Substitutions in a nanobody designed against a MaoC dehydratase-like protein

The target is a bacterial MaoC dehydratase-like protein: MSLVGATRDLALVVEADAASVAAFAASLDTPAGRVPTTYPIRWLTRPEIVAVVAELGADRPGALPVHELQTIEMTSPLPIGQPLDLKVSAARTDAIHVTVEAEIRDGGTLVGRMHAVLRLMP

The binder, numbered sequentially along its chain, starts as: DVQLVESGGGLVQAGGSLRLSCAASGFTFDYYLMYWGRQAPGKGREWVSGISSDDGSTAYASSVKGRFTISRDNAKNTLYLQMNNLKPEDTALYYCARLDFGPDGGVILPKEHWGQGTQVTVSS

In silico complex, binder last:
């Protein structure tokens, strides 16, 4: 049965802890004490999201989801050490693509948005 | 060089248990999301379970939820899969993998950083 048009929604609590940010910044040669603007993109690989993407590709056994495109738009600096809400909407948009949309919120205030397009590679 | 070496597979009767290990080297283990996949004979690869690098959050394929438990020991650079109440349909080559982050932080790709696998065979 085709899964084209199927959607999944989920909500997560995420946090940019100081040690994780420092390790990520070091891997990118980013100046100490700054949160790299791309740090939140890592949250699109959370196991809960990977599971949802796998479910949306289940009609194509053996196909591996591969990110083709990622975008991130931040409306304010990312808080460190503070629980944030990640509201995720995933969709199977055609025979070979899954999209993932995510909103990052602090208390209800939008902090940023992320978008990924994944291709189901045979 | 990235290396992932799985162990702990074997032959077990249905209802039994096994614990798989994945020894990692050649990278900063703490930084990466790790997961287990499996491939049954003549079938495609199936994602089984993953565990995050950030807060240890886990997720499972519906076929194994409640029976399998993923864990990691960052001090030992080791990923584990505790498999309980095994069924014949769990028979597969089990492999661990890391999910790569791009150097610019923007590209997240499934990578072929997979181990060679450890065979689990569940007899009825």
């Amino acid at each position: 049965m085709s899964l084209v048009g199927a959607t999944r929604d989920l909500a997560l609590v995420v946090e940019a802890d100081a040690a994780s940010v420092a390790a990520f910044a070091a891997s990118l040669d980013t100046p100490a004490g700054r949160v790299p603007t791309t740090y939140p993109i890592r949250w699109l690989t959370r196991p809960e999201i990977v599971a949802v993407v796998a479910e949306l590709g289940a009609d194509r056994p053996g196909a591996l989801p591969v990110h083709e495109l990622q975008t991130i738009e931040m409306t304010s600096p990312l808080p460190i050490g503070q629980p944030l809400d990640l509201k995720v909407s995933a969709a199977r948009t055609d025979a070979i693509h899954v999209t993932v949309e995510a909103e990052i919120r602090d208390g209800g205030t939008l902090v940023g948005r992320m978008h990924a397009v994944l291709r189901l590679m045979p | 060089d990235v290396q992932l070496v799985e162990s702990g597979g074997g032959l077990v009767q249905a209802g039994g248990s096994l614990r798989l290990s994945c020894a990692a080297s050649g990278f900063t283990f703490d930084y990466y999301l790790m997961y287990w996949g499996r491939q049954a004979p003549g079938k495609g690869r199936e994602w089984v379970s993953g565990i995050s690098s950030d807060d240890g959050s886990t997720a499972y394929a519906s076929s194994v939820k409640g029976r399998f438990t993923i864990s990691r020991d960052n001090a030992k650079n080791t990923l584990y899969l505790q498999m309980n109440n095994l069924k014949p349909e769990d028979t597969a080559l089990y492999y661990c993998a890391r999910l790569d982050f791009g150097p610019d932080g923007g590209v997240i790709l499934p990578k072929e950083h997979w181990g060679q696998g450890t065979q689990v065979t569940v007899s009825s």

All structures and binding outcomes described here are computed, not measured.

The starting binder, the first baseline, has no reliable placement on the target. What happens when its CDR3 changes by proline 110 to isoleucine?

Prediction: Computed affinity is essentially unchanged, and the substitution is not kept. Ile110 does rest against target Thr45, His67 and Gln70, but these contacts bring no evident advantage.

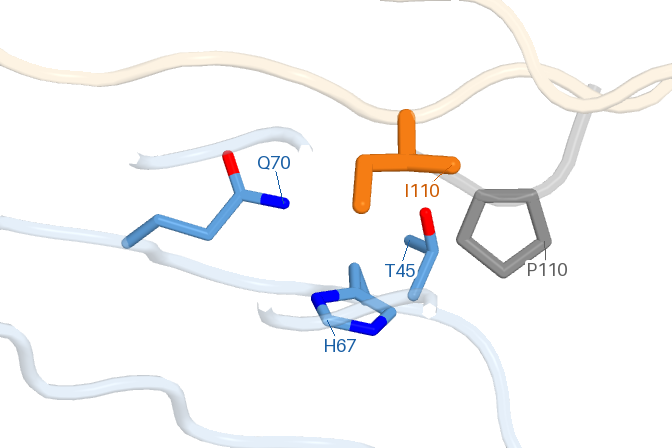
Proline 110 to isoleucine, with the old side chain gray, the new one orange, and target Thr45, His67 and Gln70 blue. Dashes in these pictures mark polar contacts in a single prediction; the description keeps to bonds found in a majority of the models.

What about valine 107 to threonine with leucine 109 to glycine, two CDR3 positions whose contacts are unknown?

Prediction: The calculation disfavors this candidate. It too lacks a reliable placement, so contacts cannot explain the result.

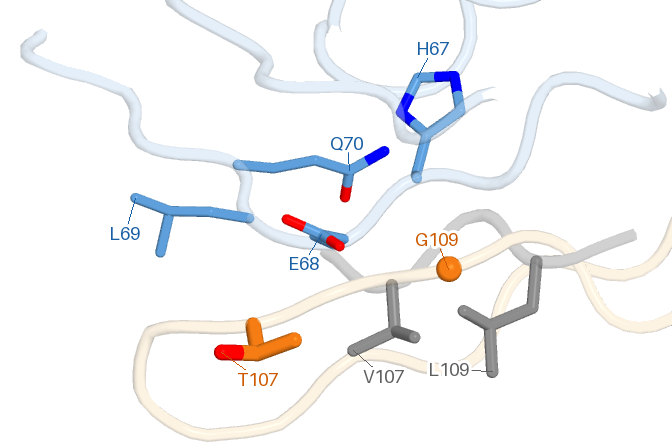
Valine 107 to threonine and leucine 109 to glycine, beside target residues His67 to Gln70.

In CDR2, also without defined contacts, how do isoleucine 51 to proline and threonine 58 to tyrosine fare?

Prediction: Modelled binding is weaker, and the placement stays uncertain. Proline may distort the backbone, though either substitution could be responsible.

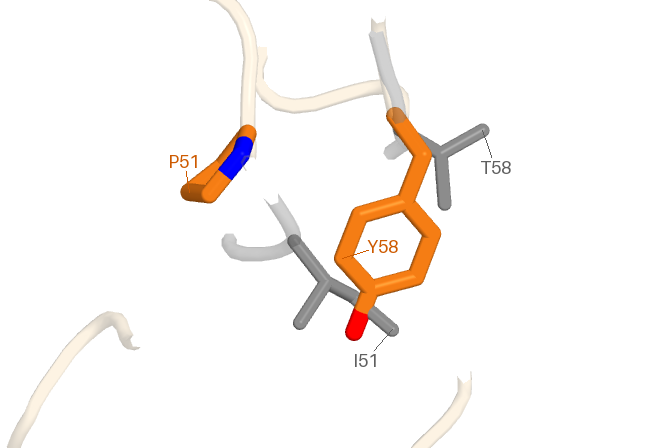
Isoleucine 51 to proline and threonine 58 to tyrosine, with no target residue near enough to show.

What follows from tyrosine 31 to valine in CDR1 and glycine 50 to arginine in CDR2, neither position having a known partner?

Prediction: Computed affinity decreases. No dependable structure emerges to show why.

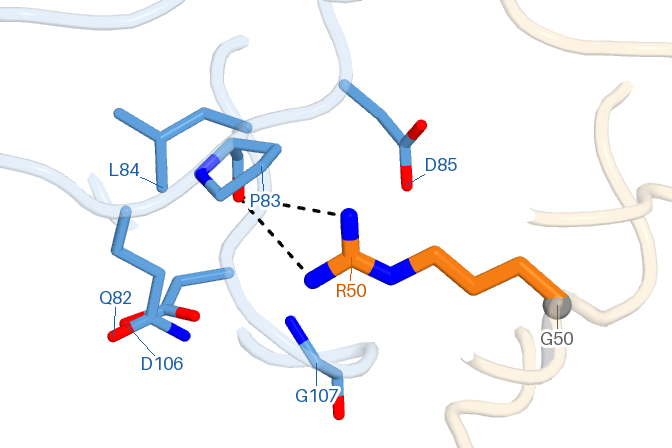
Glycine 50 to arginine, with target residues including Gln82, Asp85 and Asp106.

With the baseline's contacts still undefined, what do leucine 99 to methionine and glutamate 112 to glutamine do in CDR3?

Prediction: This candidate is predicted to bind more tightly and becomes the baseline. Met99 lies against target Thr45, while Gln112 has no consistent partner. A more flexible side chain or the removal of a negative charge may help.

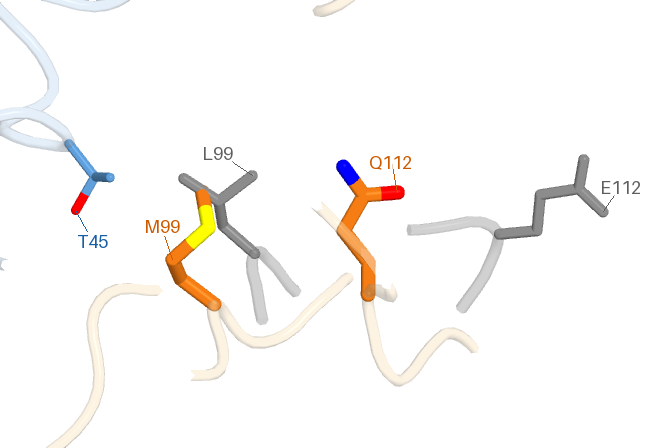
Leucine 99 to methionine and glutamate 112 to glutamine, with target Thr45.

In CDR2, Ser52 now touches target Pro47, and Ser53 hydrogen-bonds to target Arg42. What comes of serine 52 to threonine with serine 53 to threonine?

Prediction: There is a large predicted loss, and the binder no longer docks reliably. Threonine keeps the hydroxyl, so the added methyl bulk may be the problem.

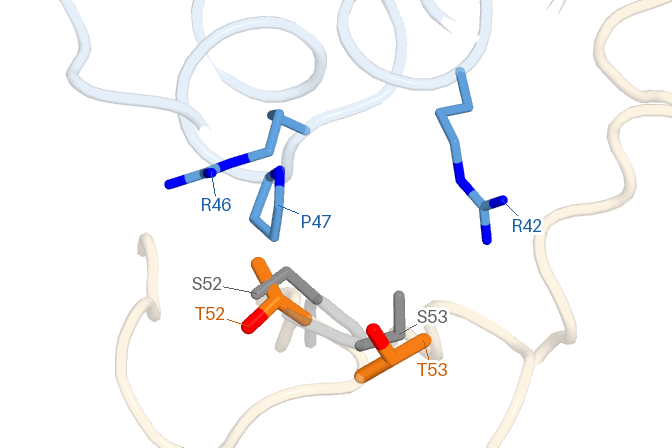
Serines 52 and 53 to threonine, near target Arg42, Arg46 and Pro47.

Binder Ala59 sits against target Pro47, and binder Pro103 grazes target Leu28. How does alanine 59 to isoleucine with proline 103 to tryptophan compare?

Prediction: It is strongly disfavored by the calculation, with no clear binding mode. Either larger side chain might crowd the interface, and losing proline could loosen CDR3.

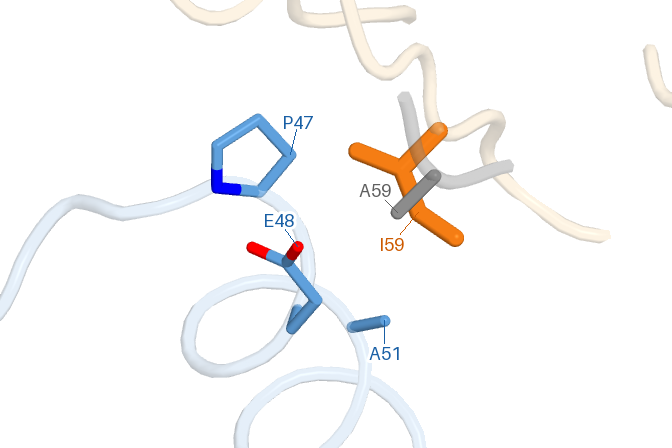
Alanine 59 to isoleucine, near target Pro47, Glu48 and Ala51.

Returning to the binder serines that meet target Pro47 and Arg42, what about serine 52 to arginine with serine 53 to lysine?

Prediction: Modelled binding is much weaker, and the placement becomes uncertain. Long, positive side chains probably fit poorly beside target Arg42 and Arg46.

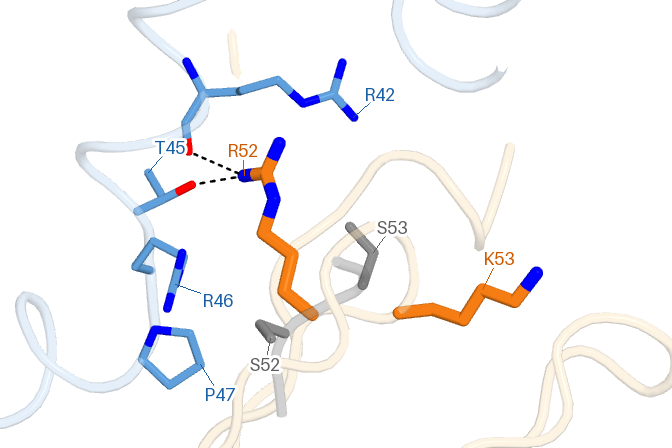
Serine 52 to arginine and serine 53 to lysine, near target Arg42, Arg46 and Pro47.

In CDR2, Gly50 brushes target Pro47, and Asp55 forms a salt bridge with target Arg46. What is the effect of glycine 50 to arginine with aspartate 55 to phenylalanine?

Prediction: Computed affinity decreases sharply, leaving no reliable complex. Phenylalanine cannot form the salt bridge and arginine may lack room, but their effects are not separated.

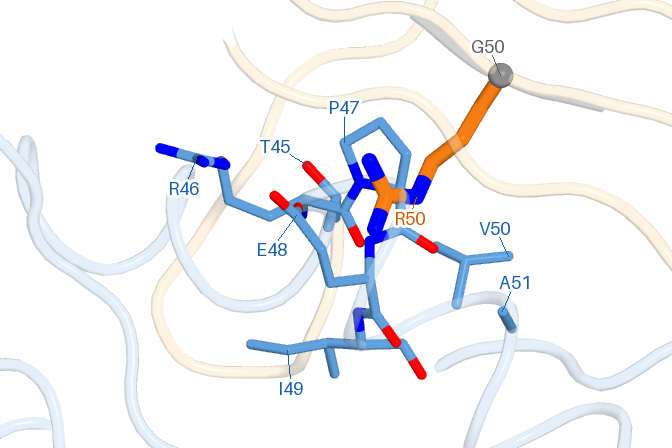
Glycine 50 to arginine, overlaid on the baseline complex near target residues Thr45 to Ala51.

Leu33 in CDR1 nestles against target Thr45, Arg46 and Pro47. How does leucine 33 to tryptophan fare?

Prediction: The candidate is predicted to bind more weakly, and its contacts cannot be assigned. The rigid indole may be too large for this site.

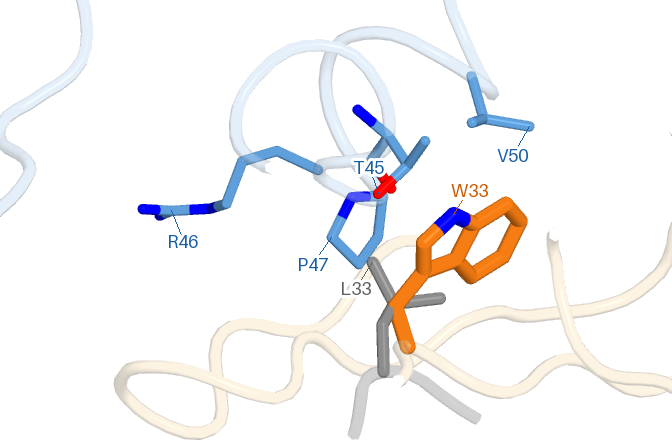
Leucine 33 to tryptophan, with target Thr45, Arg46, Pro47 and Val50.

Binder Tyr31 touches target Ala23 and hydrogen-bonds through its backbone to target Arg42, while binder Met99 meets target Thr45. What about tyrosine 31 to tryptophan with methionine 99 to leucine?

Prediction: The pair gives a predicted loss and no settled placement. This fits a role for Met99, but the tryptophan could equally be the cause.

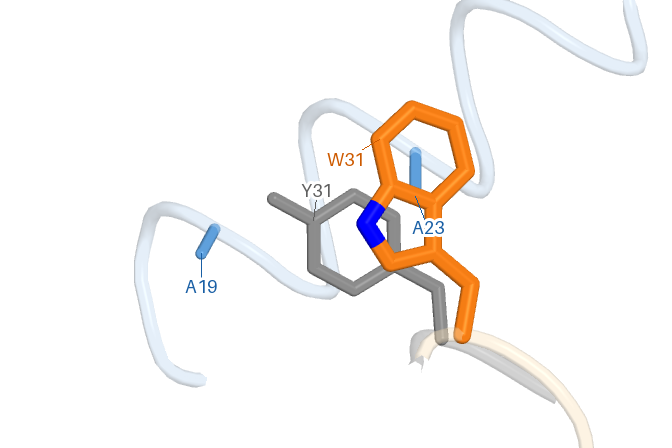
Tyrosine 31 to tryptophan, beside target Ala19 and Ala23.

Binder Gly50 only skims target Pro47, and binder Gly102 has no consistent partner. What results from glycine 50 to arginine with glycine 102 to isoleucine?

Prediction: Modelled binding is far weaker, without a dependable structure. Every candidate with binder Arg50 is disfavored, which suggests limited space, although it is never tested alone.

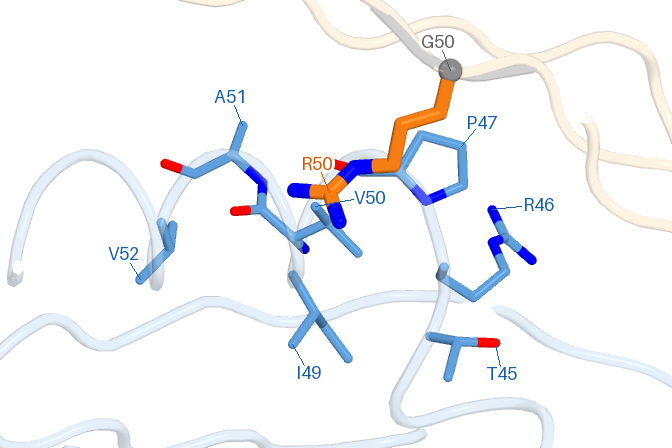
Glycine 50 to arginine, overlaid on the baseline complex near target Arg46, Pro47 and Val50.

Binder Leu33 contacts target Thr45, Arg46 and Pro47, while binder Pro110 just reaches target Val66. What results from leucine 33 to glutamine with proline 110 to isoleucine?

Prediction: A large predicted gain makes this the baseline. Gln33 stays against target Thr45 and Arg46, and Ile110 settles among target Ile41, Thr45, His67 and Gln70. Binder Tyr35 gains a hydrogen bond to the target's Thr45 backbone and binder Ile108 meets target Thr38, while binder Ser57 loses its hydrogen bond to target Arg46. Broader nonpolar contact plausibly helps, but Ile110 alone makes little difference in the starting binder, so it cannot take sole credit.

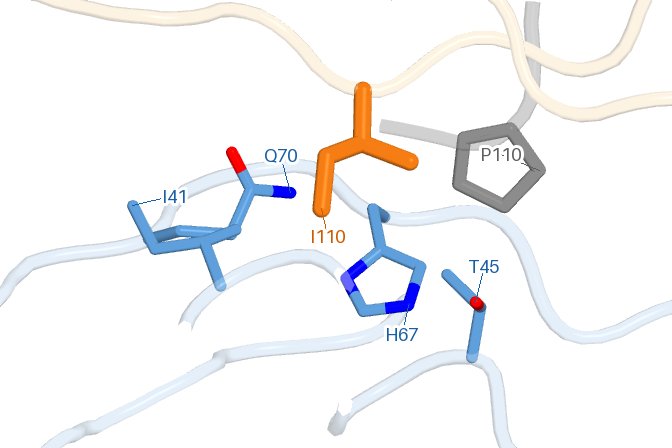
Proline 110 to isoleucine, with target Ile41, Thr45, His67 and Gln70.

With binder Ile110 in that patch and Gly50 still grazing target Pro47, how do glycine 50 to aspartate and isoleucine 110 to tryptophan fare?

Prediction: The calculation strongly disfavors them, and reliable docking is lost. Both add bulk, and either may overfill its site.

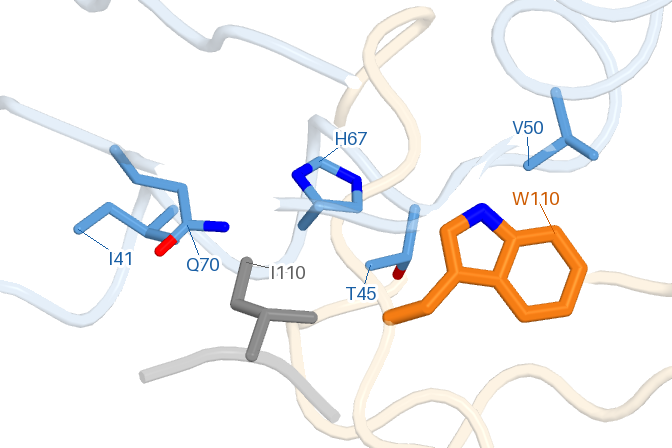
Isoleucine 110 to tryptophan, overlaid on the baseline complex near target Ile41, Thr45, His67 and Gln70.

Asp104 in CDR3 makes no lasting contact with the target. What does aspartate 104 to histidine do?

Prediction: Computed affinity increases greatly, and this candidate becomes the baseline. His104 hydrogen-bonds to target Thr37 and leans on target Thr38, which binder Ile108 releases. Binder Phe101 and Leu109 gain contact with target Ile41, and Leu109 also with target Gln70. The ring appears to anchor the loop and help seat its neighbors.

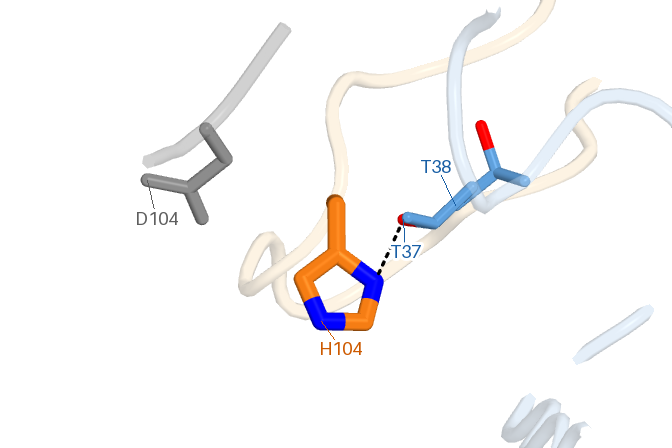
Aspartate 104 to histidine, with target Thr37 and Thr38.

Binder Ser52 lies against target Arg46 and Pro47, and binder Met99 against target Thr45. What follows from serine 52 to aspartate with methionine 99 to threonine?

Prediction: Modelled binding is much weaker. Both positions keep their partners, and Asp52 adds a salt bridge to target Arg46. Binder Gln33 and Ser57 gain hydrogen bonds, but binder Asp54 loses its bridge to Arg46, Gln33 slips off that arginine, and binder Tyr31 leaves target Ser20. The aspartates may compete, or threonine may fill its site less well; the contacts do not fully explain so large a loss.

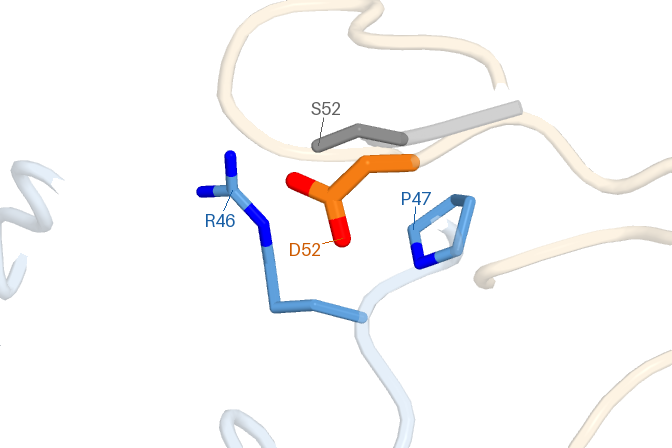
Serine 52 to aspartate, beside target Arg46 and Pro47.

Asp54 in CDR2 forms salt bridges with target Arg42 and Arg46. What does aspartate 54 to serine do?

Prediction: It causes a large predicted loss. Ser54 scarcely reaches target Arg46, while binder Gln33 and Ser52 lose their hold on target Thr45 and Arg46, respectively. The negative charge probably secures both arginines and organizes the surrounding contacts.

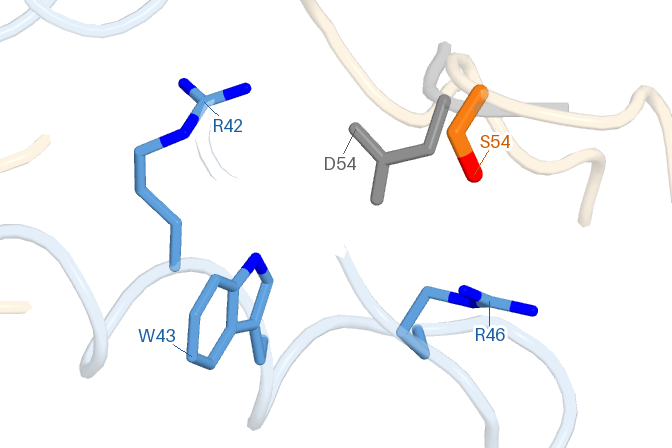
Aspartate 54 to serine, near target Arg42, Trp43 and Arg46.

Binder Gln33 meets target Thr45 and Arg46, and binder His104 engages target Thr37 and Thr38. How do glutamine 33 to arginine and histidine 104 to arginine fare?

Prediction: This candidate is predicted to bind far more weakly. Arg104 finds no stable partner. Arg33 hydrogen-bonds to the target's Thr45 and Arg42 backbone but puts positive charge near target Arg42 and Arg46. Binder Asp54 loses both salt bridges, and binder Ser52 leaves Arg46. Repulsion, the missing histidine or both likely outweigh new contacts from binder Ser57, Val107 and Ile108.

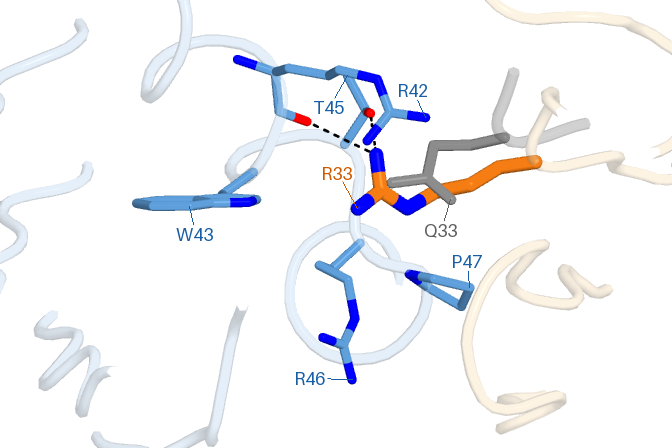
Glutamine 33 to arginine, with target residues including Arg42, Thr45 and Arg46.

The best design overall carries Gln33, Met99, His104, Ile110 and Gln112, and is predicted to bind far more tightly than the start: DVQLVESGGGLVQAGGSLRLSCAASGFTFDYYQMYWGRQAPGKGREWVSGISSDDGSTAYASSVKGRFTISRDNAKNTLYLQMNNLKPEDTALYYCARMDFGPHGGVILIKQHWGQGTQVTVSS

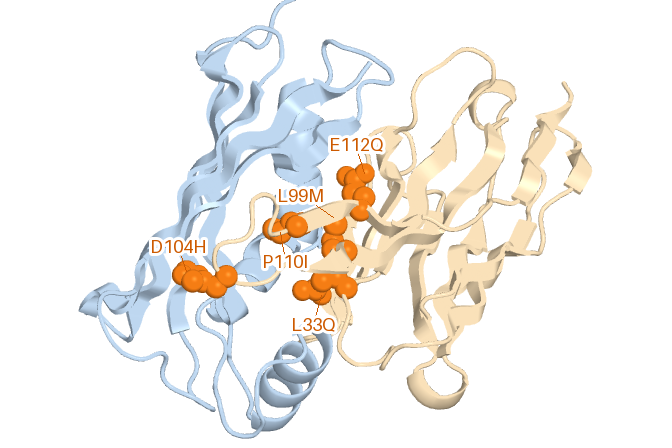
The final complex, with the target pale blue, the binder pale orange and the substituted side chains as orange spheres.

Against this target, the predictions favor negative charge facing Arg42 and Arg46, supplied by binder Asp54 and Asp55 and supported by small serines at 52 and 53. They favor nonpolar CDR3 side chains, Met99, Phe101, Leu109 and Ile110, across the target patch around Ile41, Thr45 and Gln70, and a hydrogen-bonding histidine at binder position 104 beside target Thr37 and Thr38. Single substitutions support Asp54 and His104 most directly. Uncharged binder Gln33 and Tyr35 meet target Thr45, while framework Trp47 and Trp114 cover target Val50 and Leu64, respectively.

The predictions argue against positive charge near the target's arginines, tryptophan at binder position 33, and larger side chains at binder positions 50, 52 and 53, although the evidence on added positive charge and on those three positions comes only from paired substitutions.